Nanobody variants against UDP-N-acetylglucosamine diphosphorylase

The target is UDP-N-acetylglucosamine diphosphorylase: MKYSEYQEKESERKRIAIAHLENGVDFADISSVYIDETVQIGAGTFIGPCVTLEGDTVIGANAKIYQNTRIRDSVIGDGVEIQSSVVLESSIGEESRIGPFAYVRPGSEIGRNCKIGDFVEVKNSTFGDGSKSAHLTYIGDSDIGEDVNLGCGVVFVNYDGTHKFRSTIGDGVFIGCNSNIISPVRIDDGAYVAAGSTITQDIPEDALGVARAKQKNIEGWATRRGLYNKKKKQLQKTEVHGGEEQ

The starting nanobody, numbered sequentially along its chain, is: EVQLVESGGGVVQPGGSLRLSCAASGFDFRTLKYYWYRQAAGIERELIASISVHNRIKYVDSVKGRFTISRDNSENTMYLQMNSLRAEDTGLYYCASSDVLKGGRSKPDDFYWGQGTLVTVSS

Predicted starting complex, target first:
Amino acid sequence: MKYSEYQEKESERKRIAIAHLENGVDFADISSVYIDETVQIGAGTFIGPCVTLEGDTVIGANAKIYQNTRIRDSVIGDGVEIQSSVVLESSIGEESRIGPFAYVRPGSEIGRNCKIGDFVEVKNSTFGDGSKSAHLTYIGDSDIGEDVNLGCGVVFVNYDGTHKFRSTIGDGVFIGCNSNIISPVRIDDGAYVAAGSTITQDIPEDALGVARAKQKNIEGWATRRGLYNKKKKQLQKTEVHGGEEQ
Amino acid sequence: EVQLVESGGGVVQPGGSLRLSCAASGFDFRTLKYYWYRQAAGIERELIASISVHNRIKYVDSVKGRFTISRDNSENTMYLQMNSLRAEDTGLYYCASSDVLKGGRSKPDDFYWGQGTLVTVSS
């Protein structure tokens, strides 16, 4: 590409960004944003540095699109905040908060007043109004109801090596941290999943699903094996006694 | 002003087909999610199909495989192709929409509604 062709592209990029500024969009740094001509942005919206807005994207009024965010072919509702995240071919309802470092993949539909936090990935899924997934969660091929709480590290296991499966999560469900949801399952309204569970069966309304090993404490174990890092006294190799300190 | 207008209802034999249309005005079509509801006599309206802004489609089990929802962005129109019609499909069919950006919400109380179009399946 010749430098003159580059300069023409830069002039067009700047022209598009200035048109949005004149329509009431606020920018931290017009020199670092890339906005396709097809993109619409509502008045009062803030665009941070290094933001890329592509294709048939529509952003509502009074949104906040923070630095290093990419949005393509998506509908972003009024008052949405997006931090350093990627949103592709999806919709996000008003007042929802996305990121930082979220990945919203095609076919996703996030309701209003939702939280999709750090290192959360959403794929081809519905996420009902008021629902929250704050950390380290994969939401694939799932229909999530309203006012659901997904604990840190929850995984929807939607692929078995050959086929993909879909799960349905009712309203008001709480899924404890580091639970695996082996799709397909149906978890009905108000159910709870105990942290660390691997769920393979449907859970009825208001029930608690528990699918983890029962904890066993073996007292004094580290000391008897000489593993405790506090300059332990020498122990007899073949003789151990329980009931002491850890 | 936002309006939804249904058309295409009528009388049809069992096993027949109908195509319903829902014309939208006063919206940016790119920001709308569309719904079809139906209401049989003496029964509450039931959701039967939806299509998102990105063509994510859902059906209720009773119509899956027989009905097809679609949208035409250039015409601001949503469609419901109804095949293999049964007597229990008789009812008043409503188009509804929600707007991700404006006025419309994700809950039925906040939807924009059409007036309905009557479908009668009888011999």

All structures and binding changes here are computed predictions, not measurements.

The first round makes K107H in CDR3, where the lysine forms a salt bridge with target E146. The variant is predicted to keep about the affinity of the starting design, which remains the incumbent, the best design so far. Histidine only grazes E146, and binder S106 loses its hydrogen bond to target D129, so neither link seems essential.

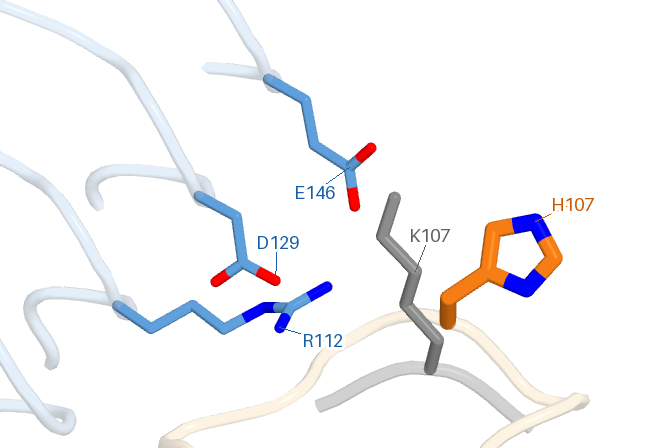
K107H beside target R112, D129 and E146, with the old side chain gray, the new one orange and target residues blue. In every panel, a dashed line is a polar contact in that particular model; the text follows the consensus of the predictions, so the two can differ.

Round two makes H54Y in CDR2. The histidine hydrogen-bonds to the backbone of target D73 and rests against D73, S74, E89 and S90. Carrying H54Y, the binder is expected to bind worse than the incumbent. Tyrosine adds hydrogen bonds to the target backbone at S74 and V75, but binder R56 loses one to target N124. The larger ring may disturb its neighbors.

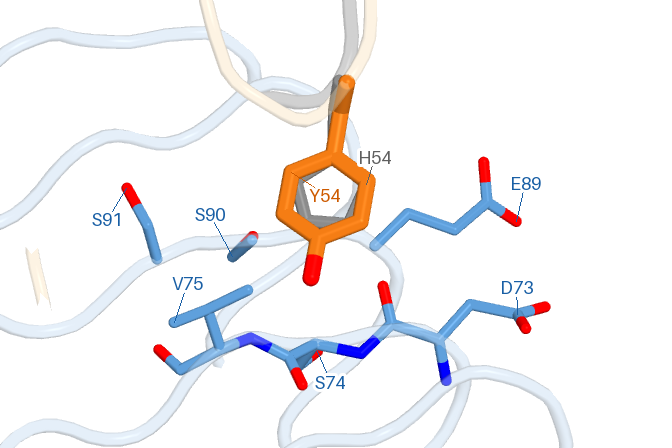
H54Y with target D73 to V75 and E89 to S91.

Round three, S106I, replaces the CDR3 serine that hydrogen-bonds to target D129. With S106I in place, predicted engagement of the target is worse than the incumbent's. Isoleucine finds no lasting partner, and binder R56 loses its bond to the target N124 backbone. An exposed hydrophobic side chain may cost more here than the missing hydroxyl.

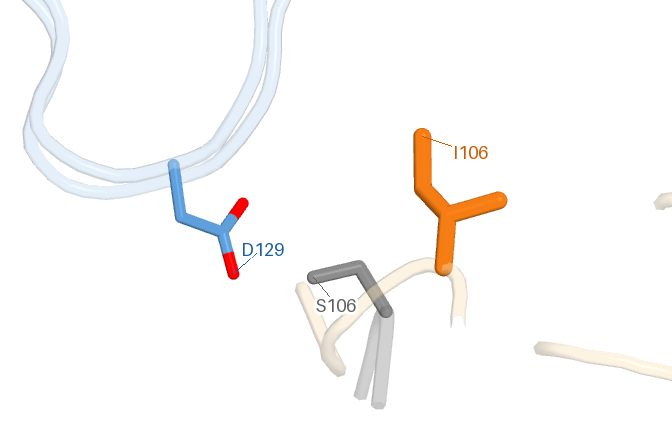
S106I near target D129.

Round four, H54R, again replaces the histidine lying against target D73, S74, E89 and S90. In the prediction, this variant looks like a worse binder than the incumbent. Arginine keeps all but the S74 contact, yet forms no salt bridge with the nearby acids, so its charge and flexibility probably go unrewarded.

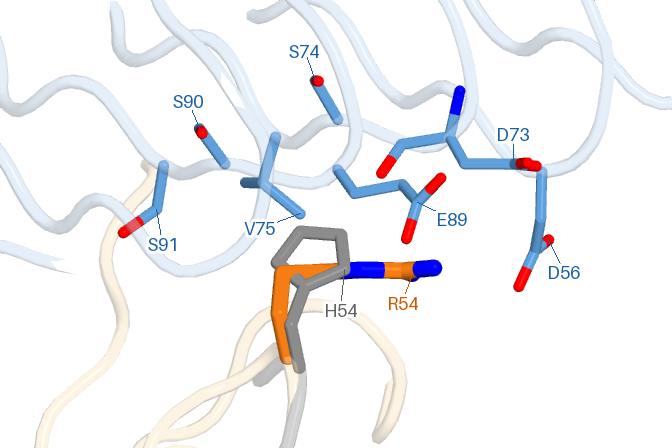
H54R among target D56, D73, S74, E89 and S90.

Round five makes H54I, at the same histidine bonded to the target D73 backbone. The variant is predicted to gain affinity and becomes the incumbent. Isoleucine gives up that bond, stays against target E89 and S90, and reaches G107 and S108. Binder L101 also meets target G60, while binder R56 loses its bond to the target N124 backbone. Compact nonpolar packing seems to suit this spot better than hydrogen bonding.

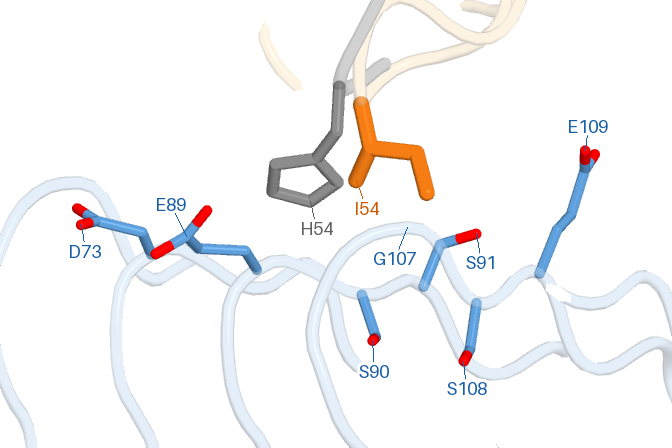
H54I with target D73, E89, S90, G107 and S108.

Round six pairs I54Y with V100L in CDR3. I54 touches target E89, S90, G107 and S108, and V100 touches target V75. Carrying both, the binder is predicted to bind far worse than the incumbent. Tyrosine bonds to the target backbone at D73, V75 and S90, and leucine stays on V75. However, binder V53 leaves V75, and binder R56 loses its salt bridge to target D143. Crowding is plausible, though the blame cannot be apportioned.

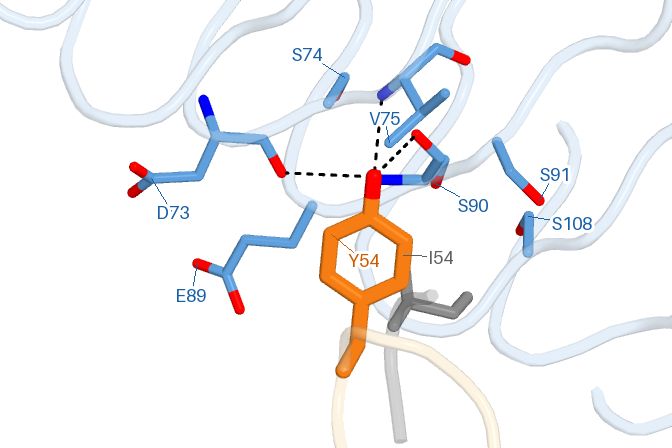
I54Y with target D73 to V75, E89 to S91 and S108.

Round seven, I54D, replaces the isoleucine lying between target E89 and S108. With I54D in place, modelled engagement is far worse than the incumbent's. No reliable pose emerges, so the new contacts are unknown. Repulsion from target D73, E89 and E109 is a reasonable guess.

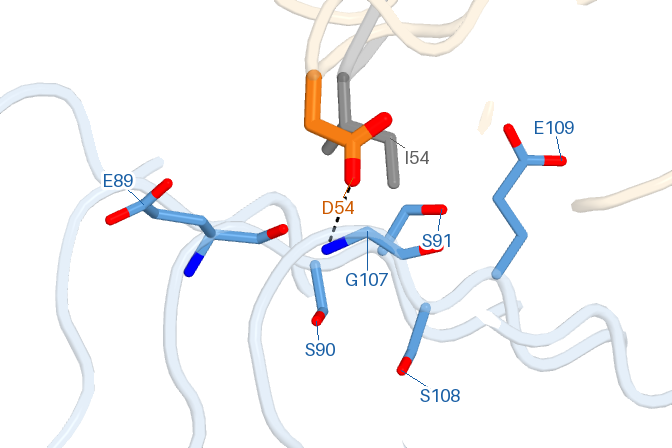
I54D with target E89 to S91 and G107 to E109.

Round eight combines R30T in CDR1 with V53W in CDR2. R30 forms a salt bridge with target D56, hydrogen-bonds to Q40 and the T38 backbone, and touches V58, while V53 rests on target V75. As modelled, the variant looks like a far worse binder than the incumbent. Its placement is too uncertain to read. The lost charge, the bulky tryptophan or both could be responsible.

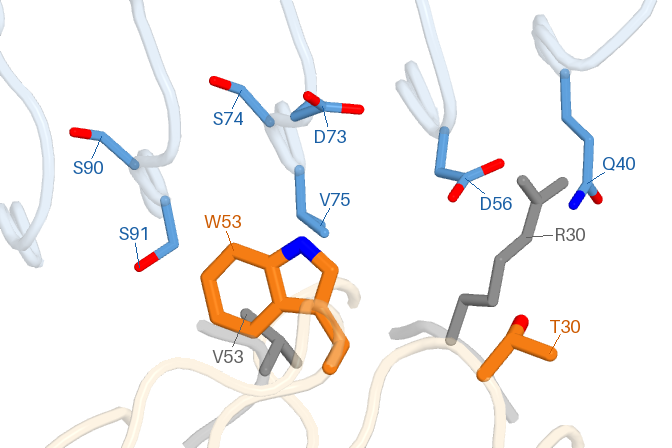
R30T and V53W with target Q40, D56, D73 and V75.

Round nine makes R56Y in CDR2 and K102H in CDR3. R56 pairs with target D143, hydrogen-bonds to N124 and the G107 backbone, and lies against E109 and T126, whereas K102 only brushes target D78 and E94. The variant is expected to lose affinity. Histidine gains a hydrogen bond to D78, but tyrosine hardly reaches the target, and binder D28 and R30 lose their bonds to target Q40. Losing the arginine's network is the likeliest cause, although neither mutation is tested alone.

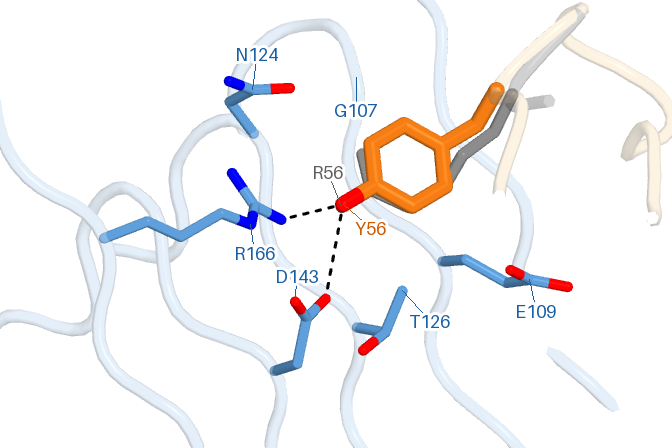
R56Y with target G107, E109, N124, T126, D143 and R166.

Round ten makes D28N in CDR1, where the aspartate hydrogen-bonds to target Q40. Carrying D28N, the binder is predicted to bind better than the incumbent, so the mutation is kept alongside H54I. Asparagine retains the bond, while binder R30 shifts from target T38 and Q40 toward D56 and V75. Removing a neighboring negative charge may free the arginine to settle against the target's acid.

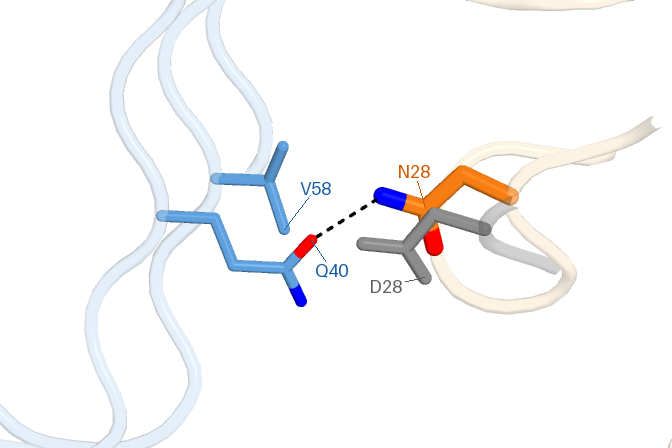
D28N with target Q40 and V58.

Round eleven, R105G, changes a CDR3 arginine that has no stable target contact. With R105G in place, the target is predicted to be engaged about as well as by the incumbent, which stays. Glycine skims target R112 and D129, and binder D110 gains a salt bridge to R112 without evident benefit. The arginine appears dispensable.

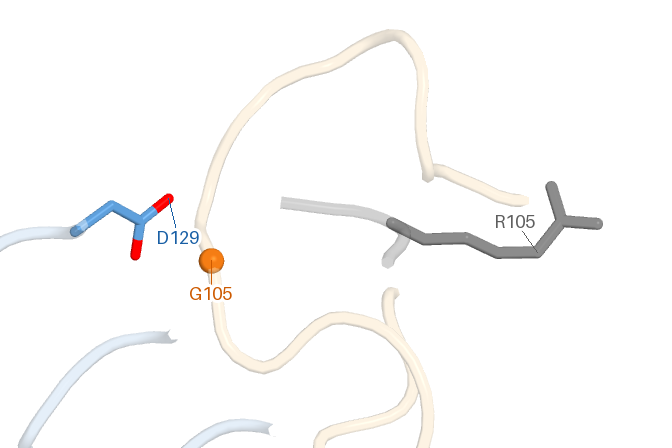
R105G near target D129, with the old binder laid onto the new pose.

Round twelve makes T31Y in CDR1, where threonine sits against target V58 and V75. The modelled variant looks like a far worse binder than the incumbent. Tyrosine keeps V58 and bonds to target Q40, but binder N28 loses its own bond there, and binder R30 loses both its salt bridge to target D56 and its contact with V75. The ring probably displaces these neighbors.

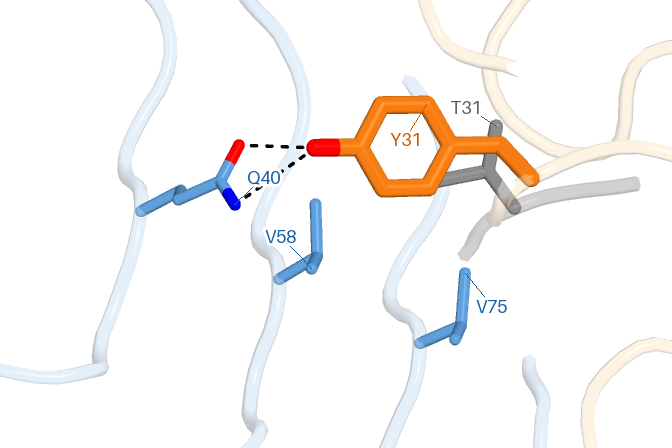
T31Y with target Q40, V58 and V75.

Round thirteen combines S52N in CDR2 with V100T. S52 touches and hydrogen-bonds to target E109, and V100 lies on target V75. The variant is predicted to lose affinity. Both new residues keep their partners, but other contacts lapse, including a salt bridge from binder R56 to target E109. Extra length at 52 or polarity at 100 might be the cause, and the round cannot separate them.

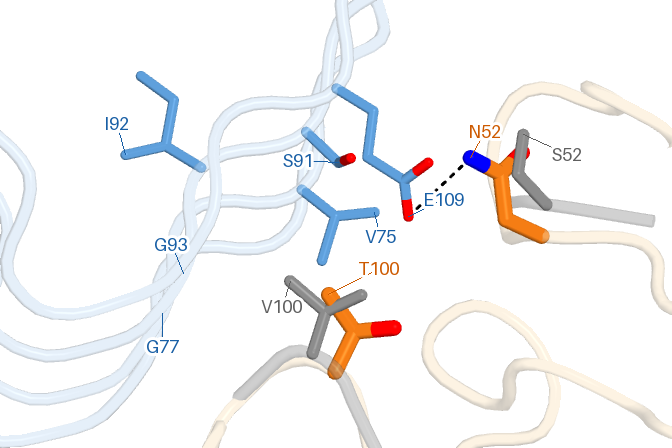
V100T and S52N with target V75, S91 and E109.

Round fourteen, I54H, restores histidine where isoleucine touches target E89, S90 and G107 to E109. Carrying I54H, the binder is expected to bind worse than the incumbent. Histidine regains the target D73 backbone bond but leaves G107 to E109, and binder L101 leaves target G60. This again suggests that packing toward that loop is worth more than the bond.

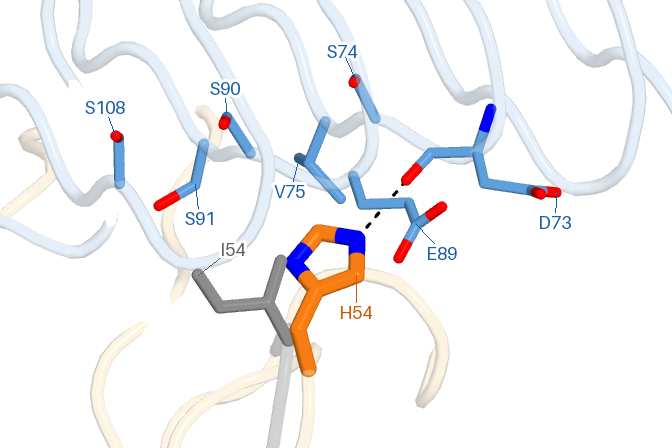
I54H with target D73, E89, S90 and S108.

Round fifteen makes R30N. The arginine forms a salt bridge with target D56, bonds to the D56 and D73 backbones, and lies along V58 and V75. With R30N in place, computed engagement is worse than the incumbent's. Asparagine merely grazes V75, presumably lacking the reach and charge to hold D56.

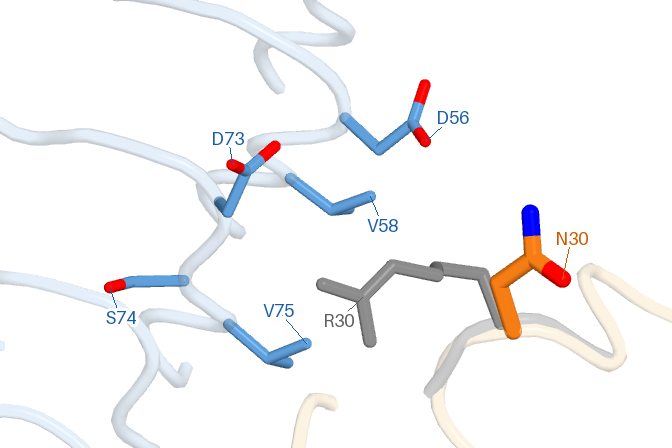
R30N with target D56, V58 and D73 to V75.

Round sixteen joins Y34M in CDR1 with R105G, and neither old residue touches the target steadily. In the prediction, the variant looks like a better binder than the incumbent, and both mutations are kept. Methionine has no lasting contact either, glycine brushes target R112, and binder S106 loses its bond to target D129. Since R105G alone changes little, the gain points to Y34M or the combination, but the contacts do not explain it.

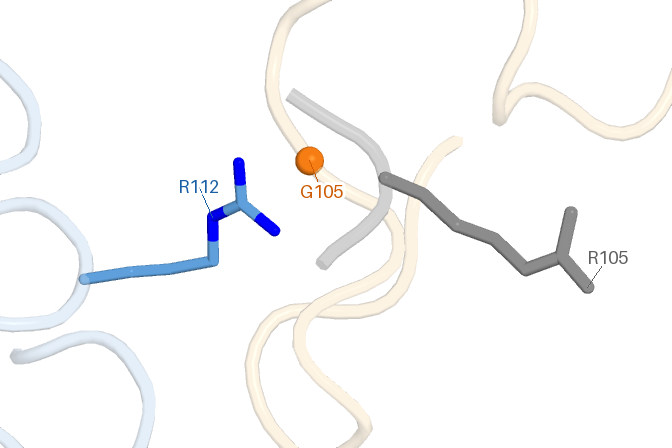
R105G near target R112.

Round seventeen makes G103E and G104E in CDR3. Both glycines lightly touch target R112, and G103 also skims target E94. The variant is expected to lose affinity. Binder E103 makes backbone hydrogen bonds with E94 and R112 but brings its charge close to E94, while binder E104 still hardly meets R112. Charge repulsion or lost loop flexibility could explain the decline.

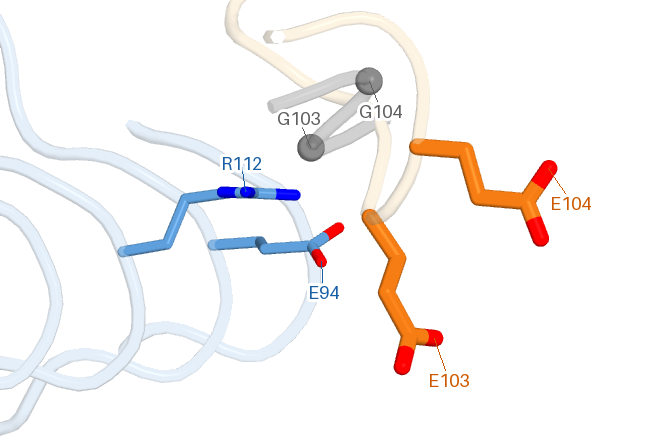
G103E and G104E with target E94 and R112.

The best design overall carries D28N, Y34M, H54I and R105G. It is predicted to bind far better than the start, with a confidently modelled interface: EVQLVESGGGVVQPGGSLRLSCAASGFNFRTLKMYWYRQAAGIERELIASISVINRIKYVDSVKGRFTISRDNSENTMYLQMNSLRAEDTGLYYCASSDVLKGGGSKPDDFYWGQGTLVTVSS

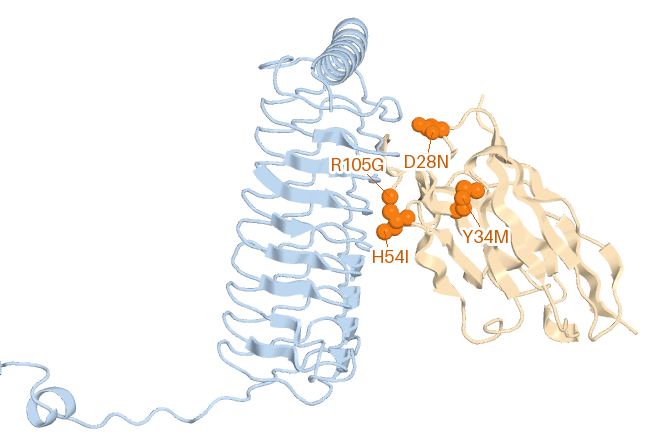
The final complex, with the target pale blue, the binder pale orange and the side chains that differ from the start as orange spheres.

The predictions favor a binder that holds two target acids with arginines, R30 at target D56 and R56 at target D143. Modest side chains cover the hydrophobic patch at target V58 and V75, supplied by binder T31, V53, V100 and L101. Binder position 54 does best with isoleucine, packed against target S90 and G107 to E109. A neutral amide at binder 28 suits target Q40, and binder S52 offers a small hydrogen-bonding partner for target E109. Binder M34 and G105 are favored together for unclear reasons, and the salt bridge from binder K107 appears optional.

On the binder, the predictions argue against tyrosine at 31, aromatic or charged residues at 54 (especially aspartate), a short side chain at 30 and isoleucine at 106. Tryptophan at 53, tyrosine at 56, the changes at 52 and 100, and glutamates at 103 and 104 are also suspect, though only from paired mutations. Extra hydrogen bonds are a poor guide when they come at the expense of packing or of the arginines' contacts.